# Designing a minibinder against a P2X7 intracellular domain-containing protein

A lone tryptophan sits among the leucines of a largely helical site on the target, a P2X purinoreceptor 7 intracellular domain-containing protein from Pteriomorphia.

Target sequence: HRGDEAADALSERERILETRIEGMTDEERKDLLLKAGKKHPSLFMELIERVPHGGYHPQPGATSPNWCSCMKCREMPTAVERVCCGRPPNSCQSDLPDFRLLVLDELVLQMAQLYRQDVLALPVDDDYNKGKRHAAYRQFILWHHGRLGIGVRRVIPSCCVWAIRDKFPDQFGQYHGFVPSRLG

Starting minibinder, 92 residues: MESLREYLKRRGKYRALLAYRQLKKSLPDKIPKILEFFLRQQGGDSYSDQISHIKREIERAERLSDGDEESEEYIEYLRMQLEILERMKREE

Here is the predicted structure of the unmutated complex.
């Protein structure tokens, strides 16, 4: 069958390529990638945008940072984001029933998104998980700080940020992080 | 003559009714807490203004209602919001 022969040939080329790449030094791999990028820039940029870069992607269950008292925080890329909820172990804000209900529950987040679309006439996010994360961040701010004044921004503790990201992960690990001029 | 369902779709409120229905199925004991949270995020308006608005919406829903289950459900949703707003105003 025509499709089977093409698939076999592709498989063999992939095996050869993998073997050759594994035999290179890190410097040789870097040089090859740069050359390939120069030769096929559109395709290469498309592929490289799918690789996590510039972001910090700590694993669930990693040892908590030294600035964490609740034992649920993970490292963050900037100093302003290295914030703990301040609660003791077993009492983390991300484990509170109200956090789970108001910040993580998909149906509650759907209603929050509908309110934003219908009442505030604001645009919708084009990615499901990104939309849920944005709704969750807004729900956290409202729950913890109430309605903030114009230009007032608050950082969300690392433990709560990662609880939200764990439930609504980005497919490529691309997270924007805290921007002092807005939350939301 | 516009039905309540047609009114809700025209005003972009029908999906909120469907979400309320889903909450009744999955989280019925949490609905007052969830609705209170959403009502607190209403920007700019005093509770008195919000109460006046909800009362007008209830009157409109009662006028447009055919007495069907869906209409009664929407009126129930509005009356829960009114009760919560009146409580929050008293606690102000």
């Amino acid at each position: 069958h025509r499709g089977d022969e093409a698939a076999d040939a592709l498989s063999e080329r992939e095996r050869i390529l993998e073997t050759r790449i594994e035999g290179m030094t890190d410097e040789e791999r870097k040089d090859l990638l740069l050359k390939a990028g120069k030769k096929h820039p559109s395709l290469f940029m498309e592929l490289i945008e799918r690789v996590p870069h510039g972001g910090y992607h700590p694993q669930p269950g990693a040892t908590s940072p030294n600035w964490c008292s609740c034992m649920k925080c993970r490292e963050m890329p900037t100093a302003v984001e290295r914030v703990c909820c301040g609660r003791p172990p077993n009492s983390c804000q991300s484990d509170l029933p109200d956090f789970r209900l108001l910040v993580l529950d998909e149906l509650v987040l759907q209603m929050a998104q509908l309110y934003r679309q219908d009442v505030l006439a604001l645009p919708v996010d084009d990615d499901y998980n990104k939309g849920k994360r944005h709704a969750a961040y807004r729900q956290f701010i409202l729950w913890h700080h109430g309605r903030l004044g114009i230009g007032v921004r608050r950082v969300i503790p690392s433990c709560c940020v990662w609880a939200i990201r764990d439930k609504f992960p980005d497919q490529f690990g691309q997270y924007h992080g805290f921007v002092p001029s807005r939350l939301g | 003559m516009e039905s309540l369902r047609e009114y809700l779709k025209r005003r972009g409120k029908y999906r909120a009714l469907l979400a309320y229905r889903q909450l009744k199925k999955s989280l019925p004991d949490k609905i007052p807490k969830i609705l209170e949270f959403f009502l607190r995020q209403q920007g700019g308006d005093s509770y008195s203004d919000q109460i006046s608005h909800i009362k007008r919406e209830i009157e409109r829903a009662e006028r447009l209602s055919d007495g069907d289950e869906e209409s009664e459900e929407y009126i129930e949703y509005l009356r829960m919001q009114l009760e919560i707003l009146e409580r929050m105003k008293r606690e102000e």

Nothing here is measured in a lab: every structure is computed, and each effect is judged from the modelled interface. All mutations are in the binder, and every residue numbered 98 or higher belongs to the target.

At the start, binder helix 3 sets F37 against that tryptophan, W143, and F38 against target V108, M111 and A112. Binder helix 2 runs along target L107, M111 and L114. Each mutant is made from the current lead and compared with it, beginning with the starting design.

1. What does Q41L do in binder helix 3? Prediction: the mutant binds more weakly. Q41 rests against target Y115 and L142, whereas the leucine version cannot be placed reliably on the target. Leucine might seem to suit those neighbours, but the result suggests that a polar side chain is useful here. Q41 stays.

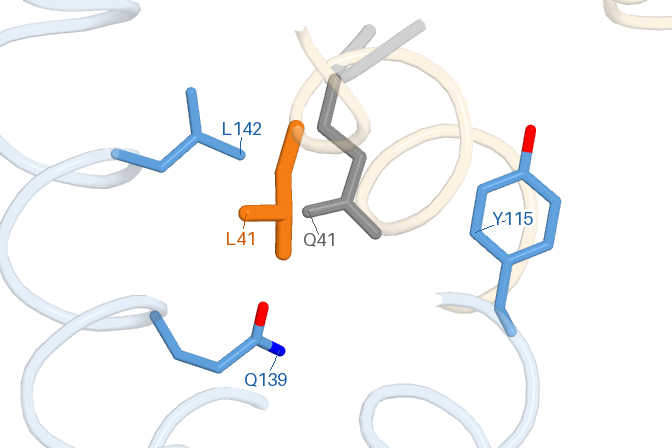
Q41L beside target Y115, Q139 and L142, with the old side chain gray, the new one orange and target residues blue. Here and below, any dashes link polar atoms that lie close in one sampled model; the text goes by what most predictions agree on, which may be fewer bonds.

2. How does S26M in helix 2 fare? Prediction: weaker binding. The small serine only grazes target L107. Methionine offers more nonpolar surface, yet the model finds no dependable binding arrangement, so there are no new contacts to explain the loss. The starting design remains the current lead.

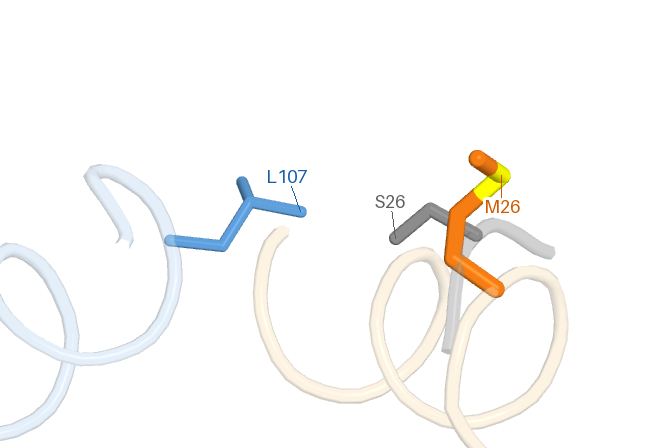
S26M and target L107.

3. What follows from L27H, in the loop between helices 2 and 3? Prediction: this mutant binds more tightly. Leucine makes only glancing contact with target L101 and D105. Histidine forms a hydrogen bond to D105, plausibly a better match for a carboxylate, and the backbone of binder Q41 gains one to target R147. L27H is carried forward.

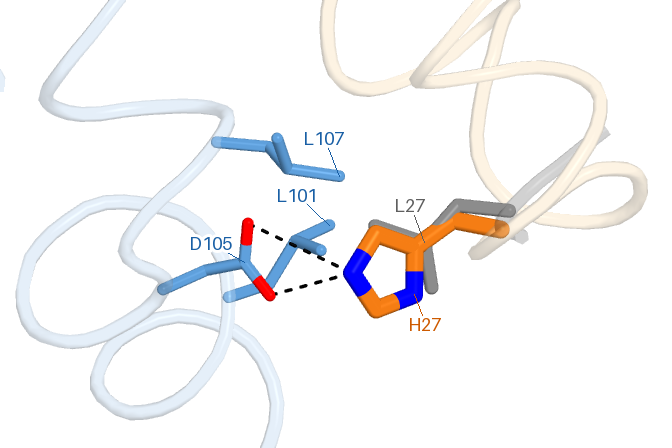
L27H near target L101, D105 and L107.

4. Does Q41N change anything? Prediction: binding stays about the same. Asparagine keeps the amide on a shorter stem and only brushes target L142 and R147, which glutamine engages through packing and a backbone hydrogen bond. Elsewhere, binder K13 gains a salt bridge to target D118 and binder L39 meets Y115, perhaps compensating. The mutation is not kept.

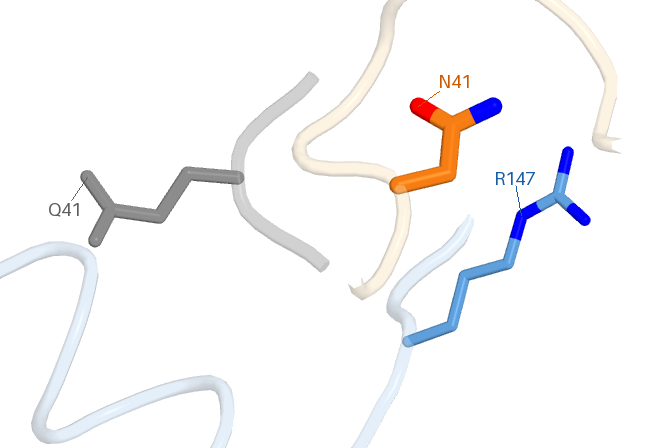
Q41N beside target R147, with the old binder laid onto the new pose.

5. What is the effect of L23F in helix 2? Prediction: the design binds more weakly. Leucine lies against target L107 and M111, while phenylalanine contacts L101 and V108 instead. The hydrogen bonds from H27 to D105 and from Q41 to R147 both disappear, suggesting that the larger ring disturbs the fit. L23 is retained.

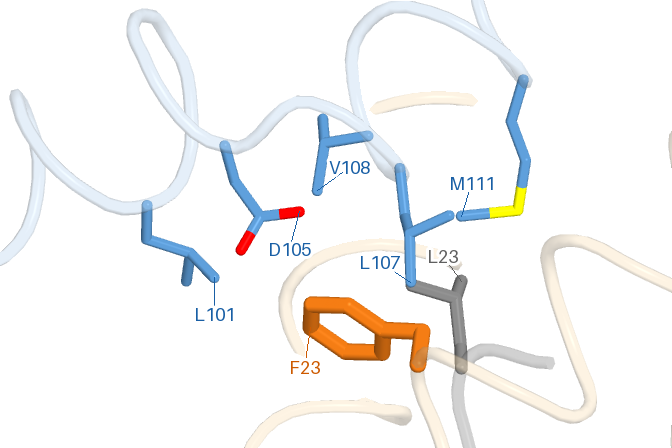
L23F among target L101, D105, L107, V108 and M111.

6. How does the binder respond to K33N in helix 3? Prediction: it binds about as tightly as before. Lysine's salt bridge to target D98 and contact with L101 give way to a light touch on L102. The binder shifts, losing its hydrogen bonds to D105 and R147 and its R15 contact with L114, but gaining contacts with L107, Q110 and D118. These changes may offset each other. The current lead keeps K33.

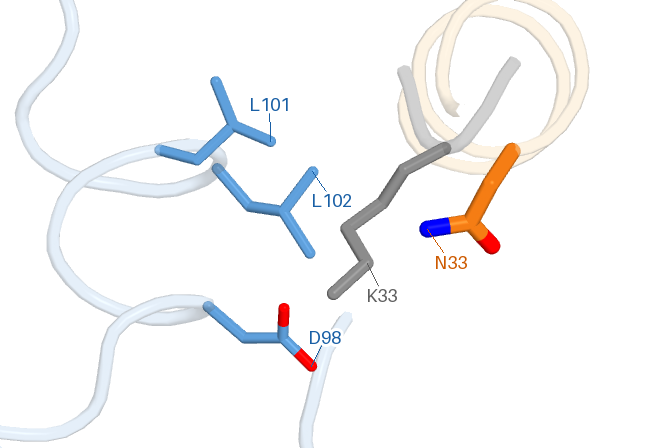
K33N with target D98, L101 and L102.

7. What happens with F37W in helix 3? Prediction: binding weakens. Phenylalanine nestles among target L102, Q139, L142 and W143. Tryptophan keeps most of these partners but trades L142 for V103, so its bulkier ring probably sits less well in this space. F37 stays.

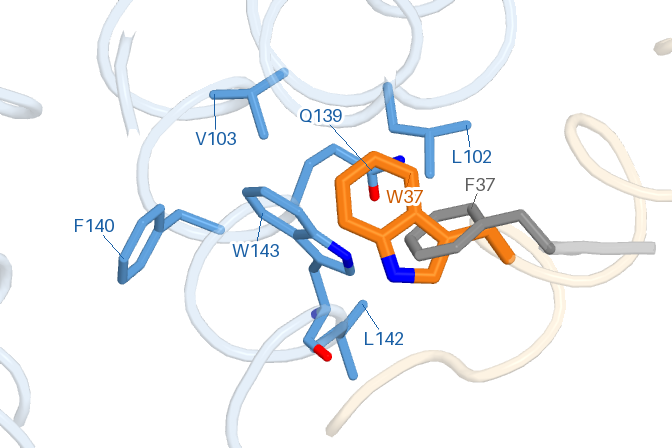
F37W among target L102, V103, Q139, F140, L142 and W143.

8. Where does Q22M in helix 2 leave the design? Prediction: it binds more weakly. Both side chains lie against target L107, so the more hydrophobic methionine finds no new partner. The Q41 backbone hydrogen bond to R147 is lost, but the local contacts do not explain the result. Q22 is retained.

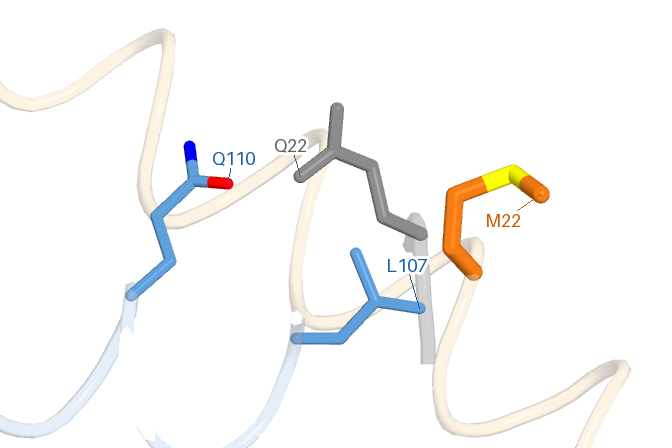
Q22M beside target L107 and Q110.

9. What does L23Q do? Prediction: the mutant binds far more weakly. Leucine's contacts with target L107 and M111 are nonpolar, and with glutamine the binder has no reliable placement. Burying an amide there would probably cost it hydrogen bonds to water without replacing them. The current lead is unchanged.

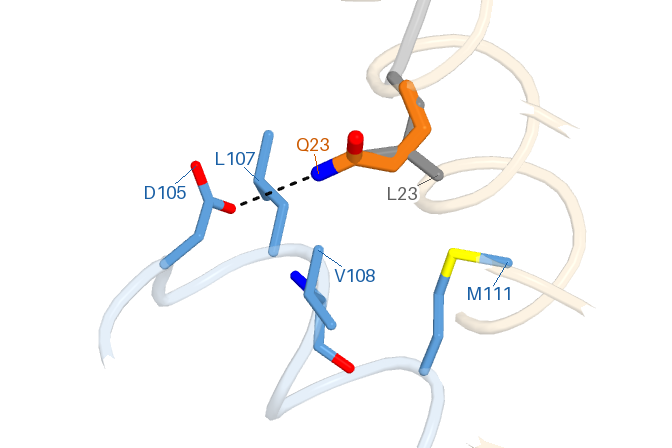
L23Q near target D105, L107, V108 and M111.

10. And L23P? Prediction: binding is much weaker than for the current lead, again with no trustworthy arrangement of the complex. Proline lacks leucine's reach toward target L107 and M111. It also cannot donate the backbone hydrogen bond that a helix uses, so it may distort helix 2. Leucine stays.

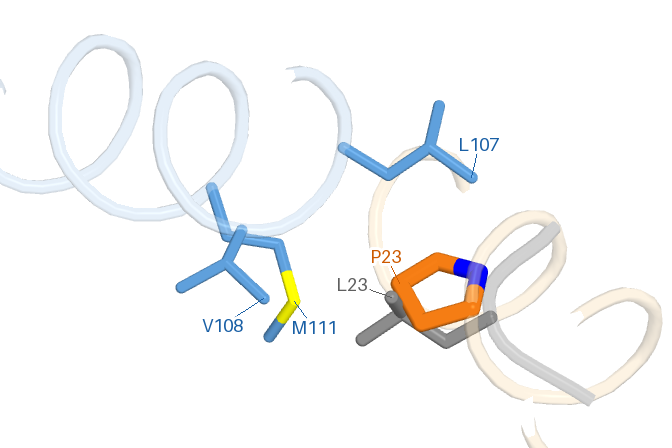
L23P with target L107, V108 and M111.

11. How does A19S in helix 2 fare? Prediction: this design binds more weakly. Serine preserves alanine's contact with target M111 and adds a hydrogen bond to Q110, while the Q41 backbone bond to R147 is lost. Serine's lower helix propensity and more polar surface may outweigh the new bond. The mutation is dropped.

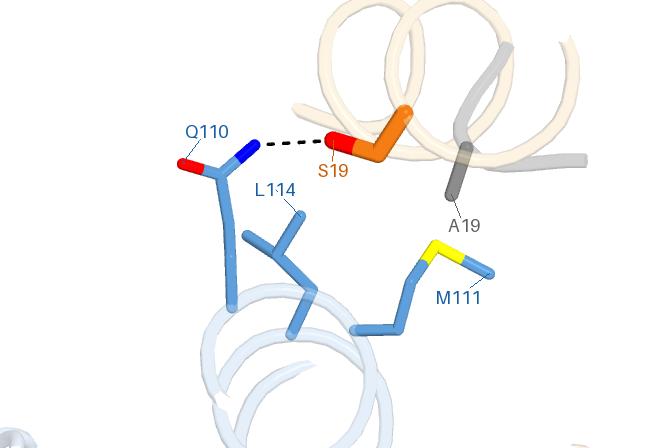
A19S beside target Q110, M111 and L114.

12. What comes of G12I in helix 2? Prediction: tighter binding. Glycine has no consistent contact with the target, whereas isoleucine reaches L114 and D118. Binder K13 also gains a salt bridge to D118 and L39 meets Y115, although the Q41 bond to R147 goes. A larger buried surface is a likely explanation. G12I joins L27H in the current lead.

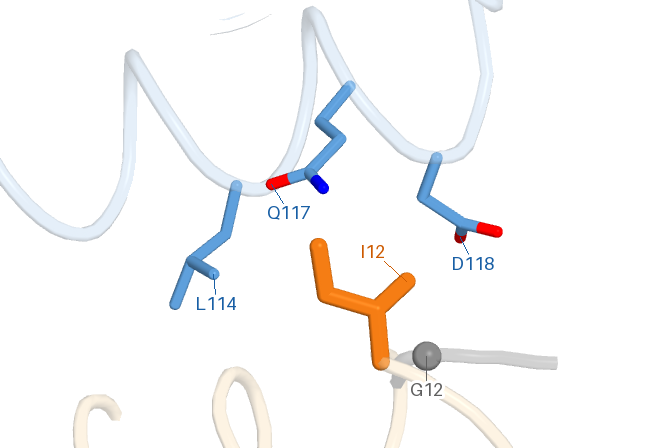
G12I near target L114, Q117 and D118, with the old binder laid onto the new pose.

13. What does A16K do, one turn along the same helix? Prediction: the mutant binds more tightly. Alanine scarcely reaches target M111 and L114. Lysine lies along L114, Y115 and D118 and takes over the D118 salt bridge from K13. Its hydrocarbon stem and charged tip appear to suit this mixed surface. Binder L39 loses Y115, while L23, H27 and F37 gain packing against V108, D105 and Q139, respectively. A16K is kept.

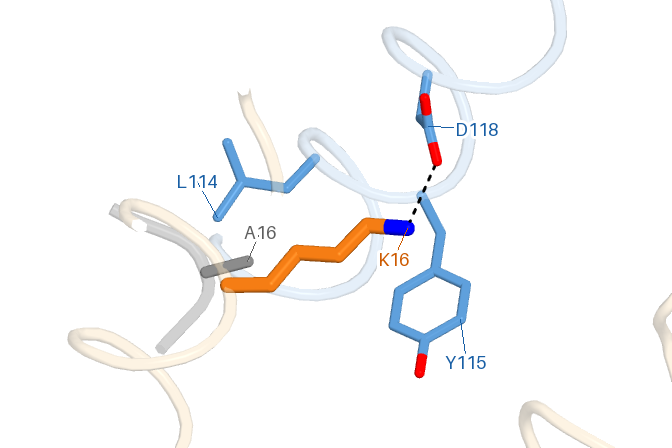
A16K with target L114, Y115 and D118.

14. What is the effect of A19T? Prediction: binding tightens. Threonine keeps alanine's contact with target M111, and both packs against Q110 and hydrogen-bonds to it. Binder K16 gains M111, while L23 loses V108 and Y77 loses a hydrogen bond to Y115. Threonine's methyl group may supply packing that serine lacks, though the two are tested in different leads. A19T is carried forward.

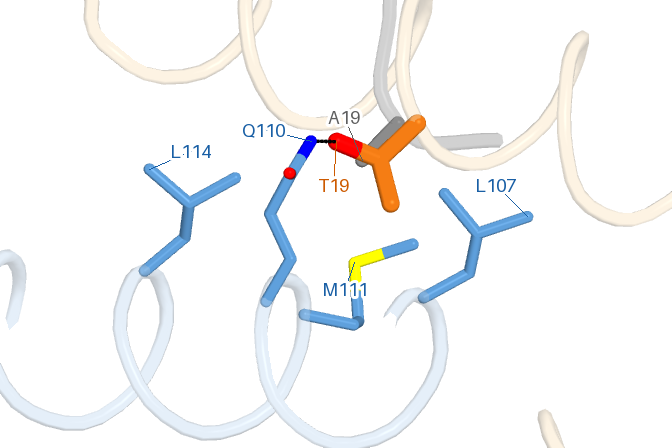
A19T among target L107, Q110, M111 and L114.

15. How does Q41N behave in the current lead? Prediction: binding is essentially unchanged. Here Q41 touches target L142 and once more has its backbone hydrogen bond to R147. Asparagine keeps only the L142 contact, which suggests that the bond is dispensable. Q41 remains.

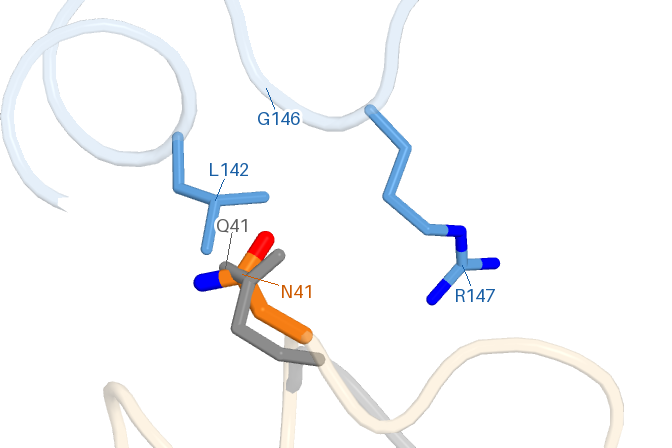
Q41N beside target L142, G146 and R147.

16. What happens when H27L restores the original loop residue? Prediction: the mutant binds about as tightly as the current lead. Histidine contacts target L101 and hydrogen-bonds to D105, while leucine merely skims both. The contacts do not explain why the earlier advantage fades, though the added helix 2 interactions may make the loop matter less. H27 stays.

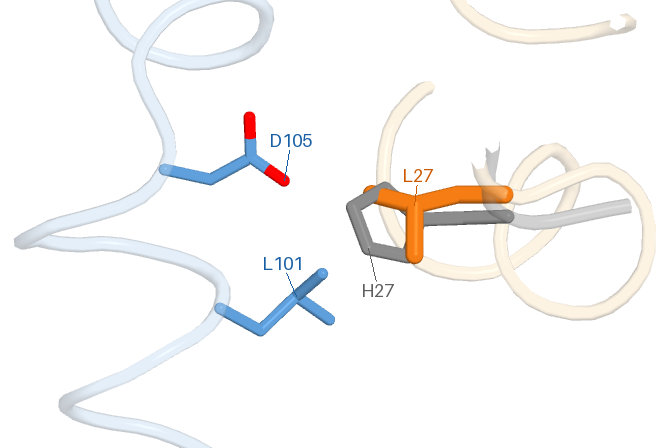
H27L near target L101 and D105.

The best design combines G12I + A16K + A19T + L27H. It has a confidently modelled interface and is predicted to bind far more tightly than the start.

Final sequence: MESLREYLKRRIKYRKLLTYRQLKKSHPDKIPKILEFFLRQQGGDSYSDQISHIKREIERAERLSDGDEESEEYIEYLRMQLEILERMKREE

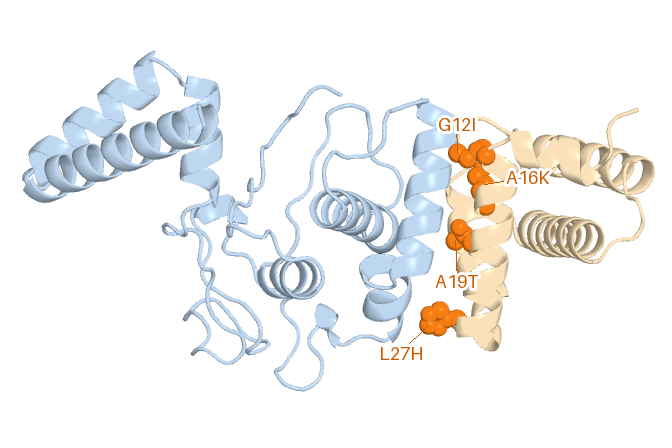
The whole final complex, with the target pale blue, the binder pale orange and the side chains that differ from the start as orange spheres.

For this target, the predictions favor a nonpolar core bordered by well-matched polar groups. On binder helix 2, that means isoleucine at 12 against target L114, lysine at 16 spanning L114 and Y115 to pair with D118, and threonine at 19 against Q110 and M111. Position 23 prefers leucine, beside L107, to every replacement tried. Histidine at loop position 27 pairs with D105, a predicted benefit early on that is no longer evident in the final design.

On helix 3, the predictions favor phenylalanine at 37 among target L102, Q139, L142 and W143. Binder I34 and F38 cover the surface around V108, though neither is varied. Position 41 accepts either amide side chain, and the salt bridge from K33 to D98 appears replaceable.

Above all, the predictions argue against glutamine or proline at 23. They also disfavor larger aromatic side chains at 23 and 37, serine at 19, and the hydrophobic replacements tried at the polar positions 22, 26 and 41.